Mutants of a minibinder against an Actinomycetes YCII-related protein

The target is a YCII-related domain-containing protein from Actinomycetes.

Target sequence: MRYMVFINMAEDIGAPPRALVEAMGAEMTKLFAAGSMLDAGGLFTNTECTEVRLADGAVSVTDGPYAEAKEVIGGYAVIESRSHEEAVESAHRLIQIHRDHWPSWEGSVHVRRIAGPDEPPATSD

Starting binder sequence: SLAEEFIAIVASGDAKRLRDILVENPGDIRYFVRRLVERKDKKLEAKLYDLLYEIAQTGGPAEYPMAVATLSLLGARAQ

Co-folded model of the target and the binder:
Amino acid sequence: MRYMVFINMAEDIGAPPRALVEAMGAEMTKLFAAGSMLDAGGLFTNTECTEVRLADGAVSVTDGPYAEAKEVIGGYAVIESRSHEEAVESAHRLIQIHRDHWPSWEGSVHVRRIAGPDEPPATSD
Amino acid sequence: SLAEEFIAIVASGDAKRLRDILVENPGDIRYFVRRLVERKDKKLEAKLYDLLYEIAQTGGPAEYPMAVATLSLLGARAQ
Repeated sequence: MRYMVFINMAEDIGAPPRALVEAMGAEMTKLFAAGSMLDAGGLFTNTECTEVRLADGAVSVTDGPYAEAKEVIGGYAVIESRSHEEAVESAHRLIQIHRDHWPSWEGSVHVRRIAGPDEPPATSD
Repeated sequence: SLAEEFIAIVASGDAKRLRDILVENPGDIRYFVRRLVERKDKKLEAKLYDLLYEIAQTGGPAEYPMAVATLSLLGARAQ
């Protein structure tokens, strides 16, 4: 099953320590090598972040940064996992790496199952 | 080719130009890393690692995950 993963962090979080980048790099290297990390990258949250909203029949367009937001979506991944629990365990490991190597980091990892044709079949027909 | 430009940027040690080519061409990042790995040049790979660490540490919230993802592709040999 595929899962969409977002990493949210405080907008003013500062620079990651080298030890964090090394530990995250090593963990994600394992995931890419195993074929369980299908895609990953950064998401811009400044002027290249736009909301197009429909409300009450009216369309509005709002470019970032959004002054009211204290956290931003800084990154994404698409992962292959056997279950939601396994996907959550992967997110938990990423959070532990931040706790261990960047304890001032504040944020969250959101894990959402993707609906699509790659969903594994039910057991035997 | 754009992959040859990427390799030349890595060889030059210019972190700003490296950031710019990755940001401007996100769909090519896996291909860029594969082309670099195919050269079998350990010094060039070490330069890329160092530049990506610099991008992660000097960029904003987006550059950190982008750089980590690119580092991880290099570590996995762009599999």

All structures and outcomes here come from computational prediction and scoring of the interface, and none has been measured experimentally.

The first mutant carries A56L in helix 4 of the starting binder, which is the initial reference. A56 rests against target V21. Predicted affinity falls sharply, and no reliable binding pose emerges. The space beside target V21 probably admits a methyl group but not a leucine.

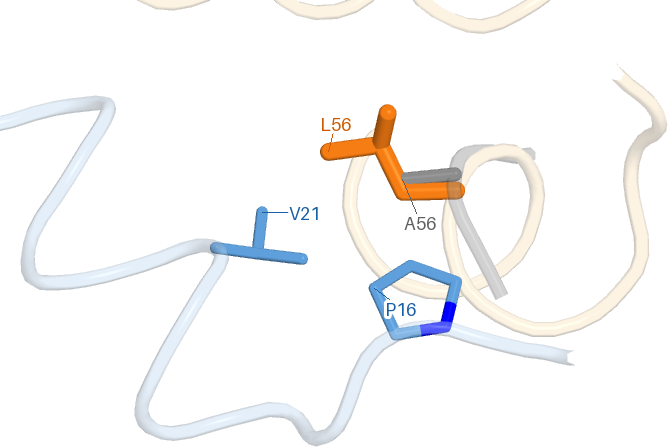
A56L overlaid on the reference pose near target P16 and V21, with the old side chain gray, the new one orange and target residues blue. In every panel, a dashed line is a polar contact in that particular model; a bond that most other predictions lack is treated as absent in the text.

S72L changes a helix 5 serine that hydrogen-bonds to the backbone of target G25 and touches target M28 and F32. The mutant scores far below the reference and cannot be placed with confidence. Although those neighboring side chains are hydrophobic, the target backbone likely runs too close to accommodate leucine.

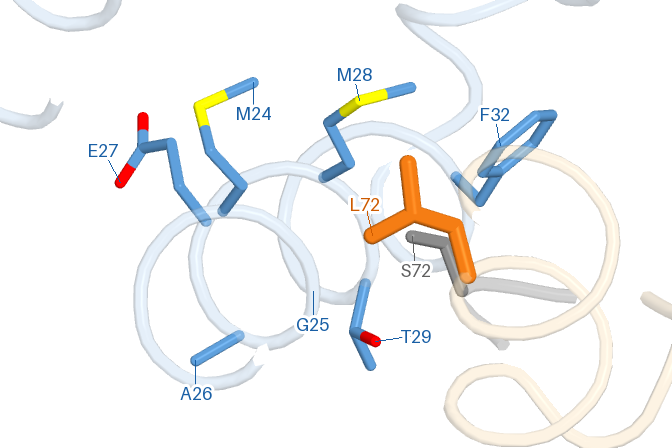
S72L overlaid on the reference pose near target G25, M28 and F32.

R19G, D50L and A76V come together. Binder R19 grazes target F44, D50 forms a salt bridge with target R18, and A76 lies against target F32 and A33. Predicted affinity decreases greatly, leaving the pose uncertain. Loss of the charge pair, crowding by valine or a helix loosened by glycine could each contribute.

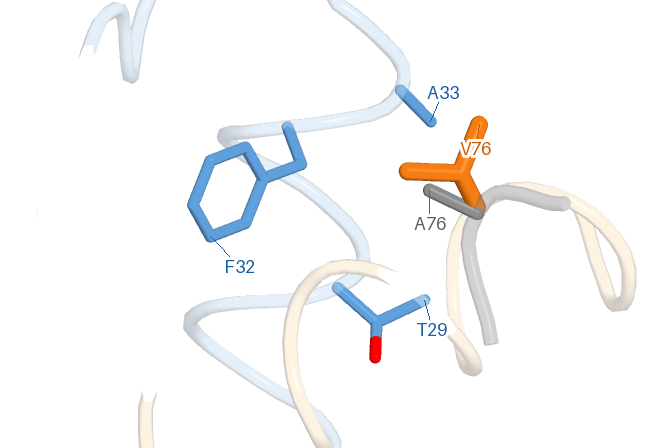
A76V overlaid on the reference pose near target T29, F32 and A33.

P61Y replaces a helix 5 proline that contacts target M9 and V72. The mutant is inferior by the score. Tyrosine hydrogen-bonds to the backbones of both residues and also reaches target E11, T45 and G74. These added contacts do not explain the decline; proline may simply suit the beginning of this helix better.

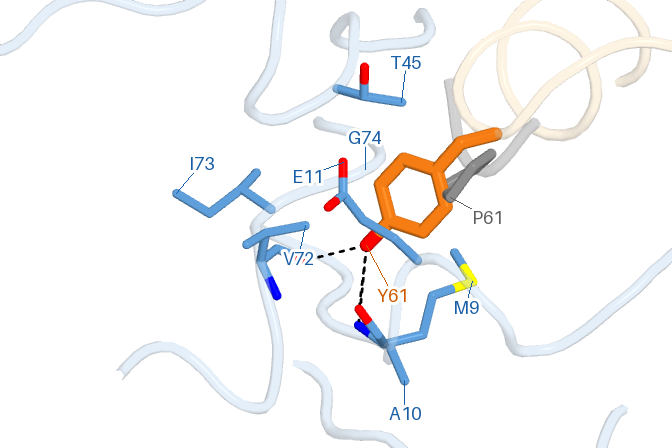
P61Y with target M9, E11, T45, V72 and G74.

M66Q, V68M and A69P all lie in helix 5, where M66 brushes target G41 and G42, V68 meets target M24, and A69 meets target A40. Predicted affinity falls steeply, with no dependable model of the complex. A mid-helix proline may break backbone hydrogen bonding, although its effect cannot be separated from the other two.

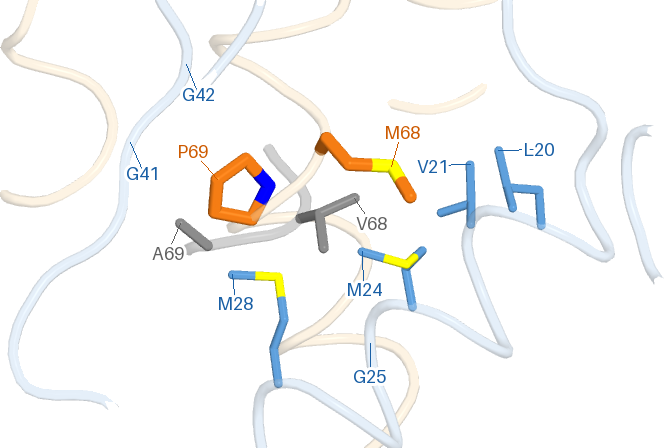
A69P and V68M with target L20, M24, M28, G41 and G42.

P65S replaces another helix 5 proline, which sits against target G75. Predicted affinity rises, and this mutant becomes the reference. Serine hydrogen-bonds to the backbone of target G74. Binder P61 now also touches target E11, while binder Q57 loses its hydrogen bond to the backbone of target P16. The gain may reflect the new bond, a more regular helix without proline, or both.

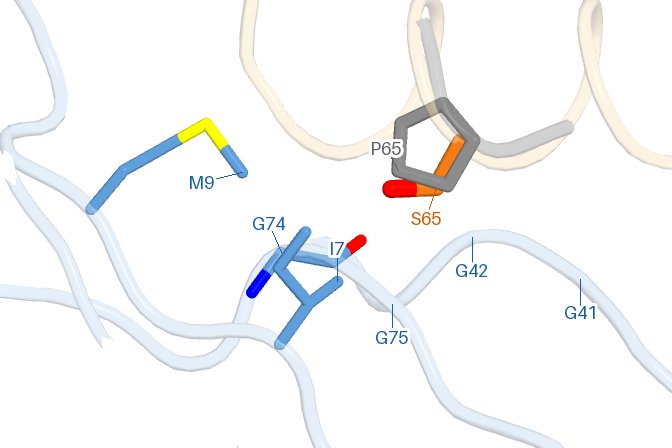
P65S with target I7, M9, G74 and G75.

S72G removes the side chain that contacts target G25, M28 and F32. The mutant scores above the reference and replaces it. Glycine keeps the hydrogen bond from this position's backbone to target T29. Binder Q57 recovers its bond to target P16 and binder R30 bonds to the backbone of target L38, though binder Y64 and V68 lose contact with target W102 and M28, respectively. Without a side chain here, the helix can plausibly settle more comfortably against the target.

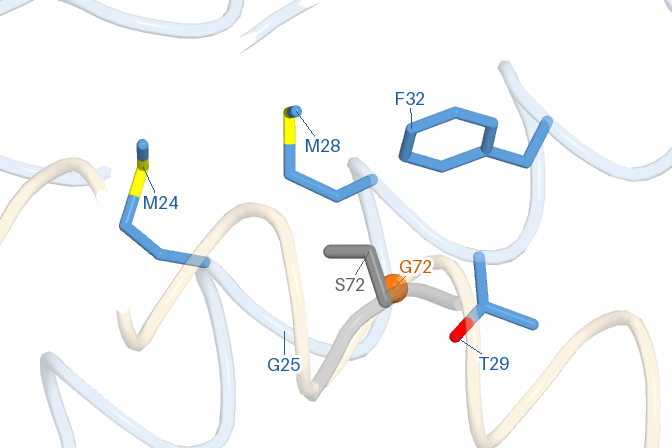
S72G with target G25, M28, T29 and F32.

A62L enlarges a helix 5 alanine that touches target G42, L43 and F44. Predicted affinity is essentially unchanged, and alanine is retained. Leucine meets the same residues, while the bond from binder R30 to target L38 disappears. The site seems to tolerate extra hydrophobic bulk without rewarding it.

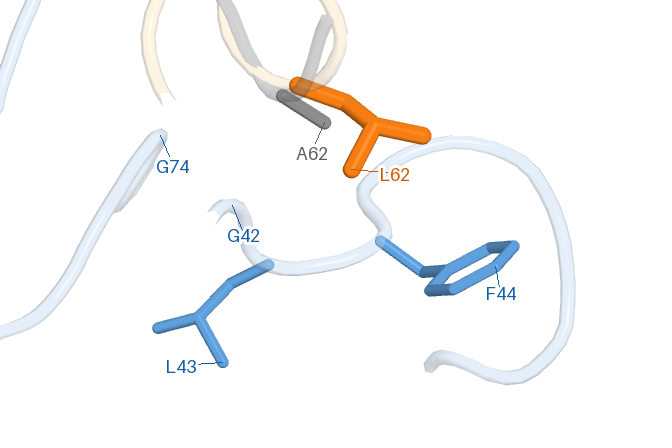
A62L with target G42, L43, F44 and G74.

The next mutant combines R30Q, A69S and G72Q. In the reference, R30 bonds to the backbone of target L38, A69 touches target A40, and the G72 backbone bonds to target T29. The mutant is far inferior by the score, and its pose is unresolved. Glutamine may crowd position 72 as leucine appeared to, though the other mutations could share responsibility.

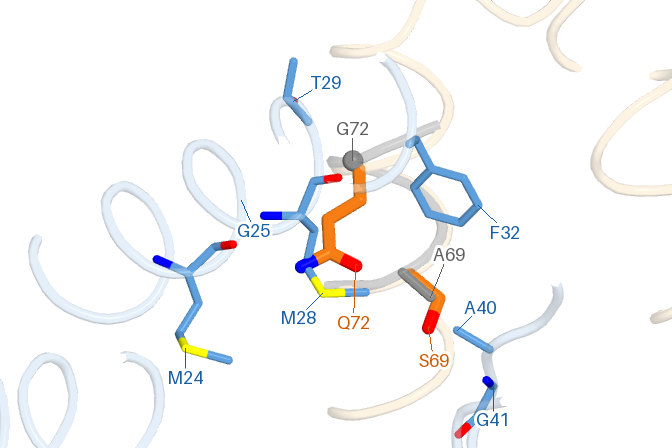
G72Q and A69S overlaid on the reference pose near target M28, T29, F32 and A40.

Y53W, P61F and G72Y each introduce a large aromatic side chain. Binder Y53 lies across target R18, V21 and E22, P61 touches target M9, E11 and V72, and G72 adjoins target T29. Predicted affinity decreases sharply, and no convincing pose is found. Crowding is a reasonable inference, since larger residues at positions 61 and 72 have each scored poorly alone.

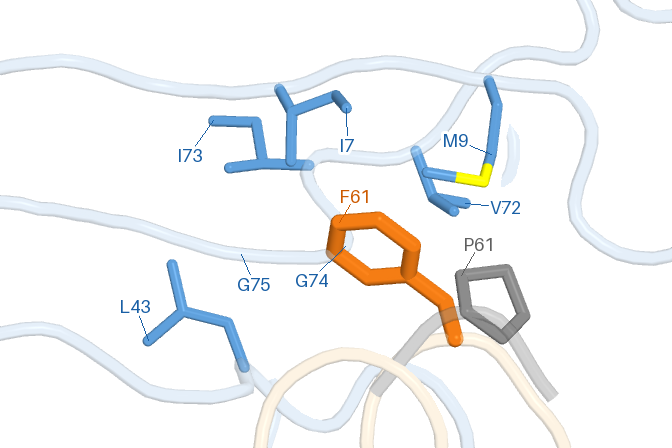
P61F overlaid on the reference pose near target I7, M9, V72 and G74.

G72N alone changes the glycine whose backbone bonds to target T29. The mutant scores far below the reference. The binder adopts a different pose, in which asparagine only skims target P16, G42 and G74. Even a modest polar side chain thus appears too large for the original arrangement, suggesting that size matters more here than polarity.

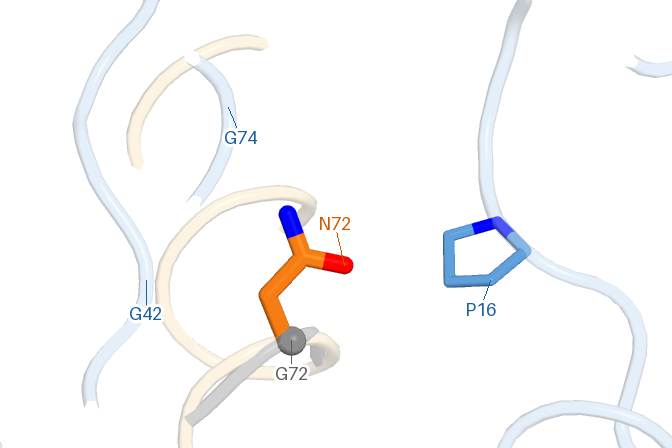
G72N near target P16, G42 and G74, with the reference binder overlaid on the mutant pose.

V68W, G72Q and A76Q run along one face of helix 5, where V68 contacts target M24, G72 bonds to target T29, and A76 contacts target F32 and A33. Predicted affinity falls greatly, and the binder has no reliable placement. The combined bulk probably holds this face away from the target helix.

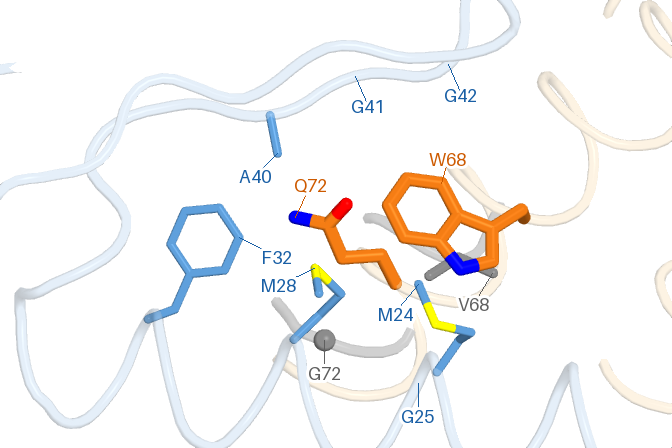
V68W and G72Q with target M24, G25, M28 and F32.

D50E, Y53I and S65F span helices 4 and 5. Binder D50 pairs with target R18, Y53 covers target R18, V21 and E22, and S65 bonds to the backbone of target G74. Predicted affinity increases, and all three mutations enter the reference. E50 keeps the salt bridge, I53 keeps the tyrosine's partners, and F65 trades the hydrogen bond for packing against target I7, M9, G74 and G75. Binder Y49 gains a hydrogen bond to target E22, while binder Q57, P61 and Y64 lose contact with target R18, E11 and M9, respectively. Phenylalanine plausibly fills a hydrophobic hollow above the glycines of the target strand, but no single mutation can be credited.

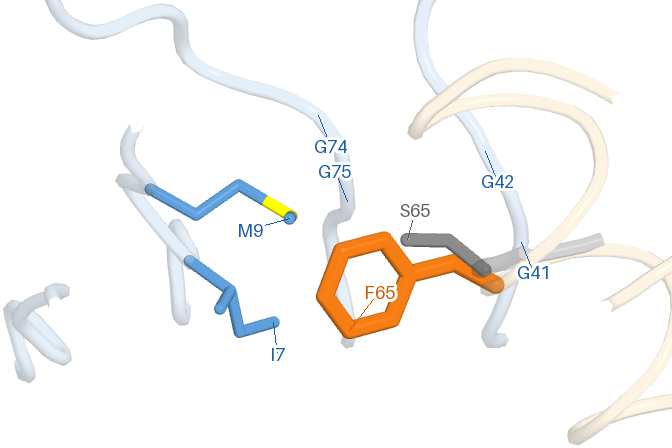
S65F with target I7, M9, G74 and G75.

I53E, Q57L and G72E alter the isoleucine lying on target R18, V21 and E22, the glutamine bonded to the backbone of target P16, and the glycine bonded to target T29. The mutant is far inferior by the score and yields no trustworthy pose. Likely liabilities include repulsion between binder E53 and target E22, the loss of glutamine's hydrogen bond, and a long side chain at position 72.

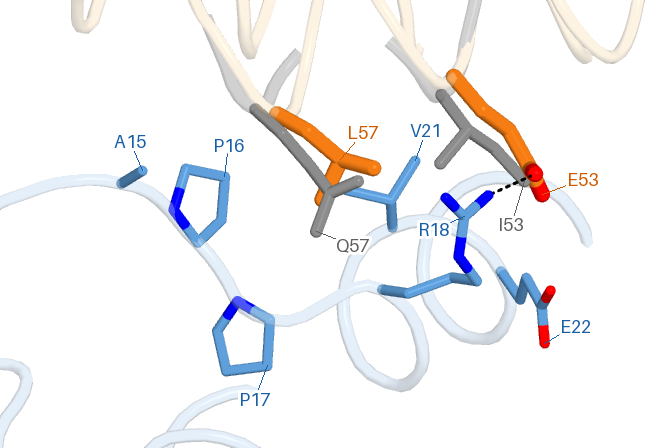
Q57L and I53E with target P16, R18, V21 and E22.

F65I replaces the ring resting on target I7, M9, G74 and G75. The mutant scores about level with the reference, which keeps phenylalanine. Isoleucine contacts target I7, M9, G41, G42 and G75, and binder P61 and Y64 regain target E11 and M9, respectively. A branched aliphatic side chain apparently serves this site as well as an aromatic one.

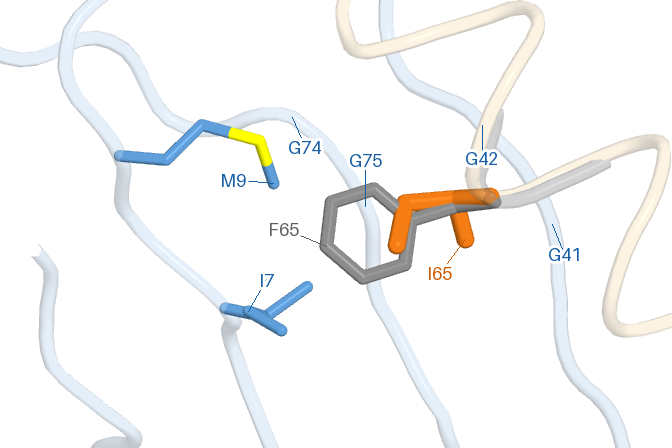
F65I with target I7, M9, G41, G42, G74 and G75.

V23M, P61L and A62N are made together. Binder V23, in helix 2, touches target F44, P61 touches target M9 and V72, and A62 touches target G42, L43 and F44. Predicted affinity decreases. M23 makes no consistent contact, L61 meets target M9 and G74, and N62 retains only target F44. Binder Y64 loses its hydrogen bond to target H98, and binder I53 and A69 part from target E22 and A40, although binder Q57 and F65 pick up target R18 and G42. The pattern suggests that helix 5 shifts into a poorer fit.

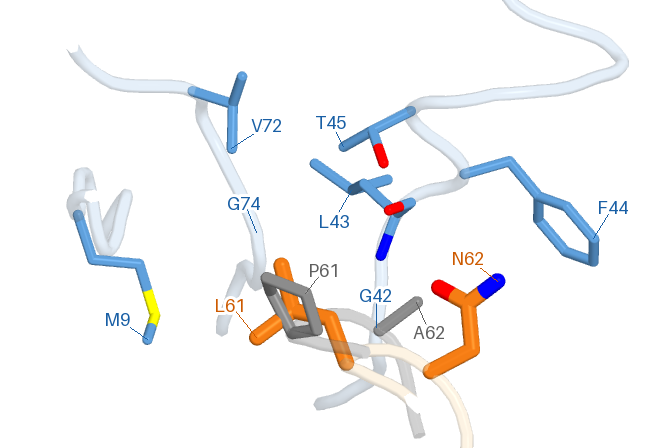
P61L and A62N with target M9, G42, F44, V72 and G74.

The best design overall carries D50E, Y53I, P65F (by way of serine) and S72G. It scores far above the starting binder, and its interface is predicted with confidence.

Final binder sequence: SLAEEFIAIVASGDAKRLRDILVENPGDIRYFVRRLVERKDKKLEAKLYELLIEIAQTGGPAEYFMAVATLGLLGARAQ

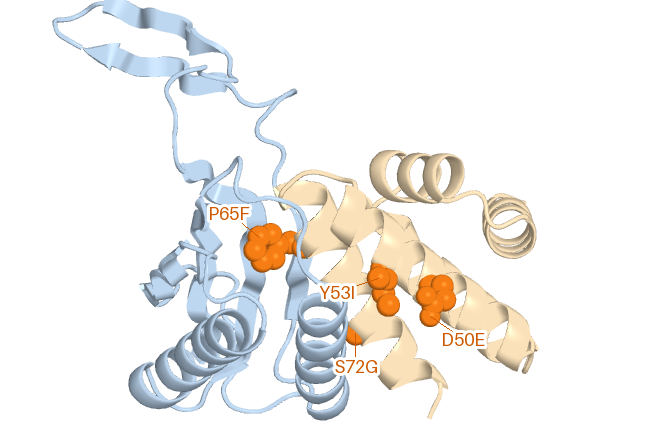
The final complex, with the target pale blue, the binder pale orange and the side chains that differ from the start as orange spheres.

The predictions favor a binder whose helix 5 lies close against the target. Binder position 72, beside target T29, does best as glycine, and the best design keeps alanine at 69 and 76, though these two are changed only in combinations. Position 65 suits a sizable hydrophobic residue, phenylalanine or isoleucine, over target I7, M9 and G75. Proline is preferred at 61, and 62 accepts alanine or leucine. Binder Y64 bonds to target H98, while binder V23, V68 and L73 add nonpolar contacts with target F44, M24 and F32, respectively.

On helix 4, the favored arrangement has an acidic residue at 50 facing target R18, a hydrophobic residue at 53 and alanine at 56 against target V21, and hydrogen bonds from binder Y49 and Q57 to target E22 and the backbone of target P16. The predictions disfavor leucine at 56, tyrosine at 61, probably proline at 69 and, most consistently, anything larger than serine at 72.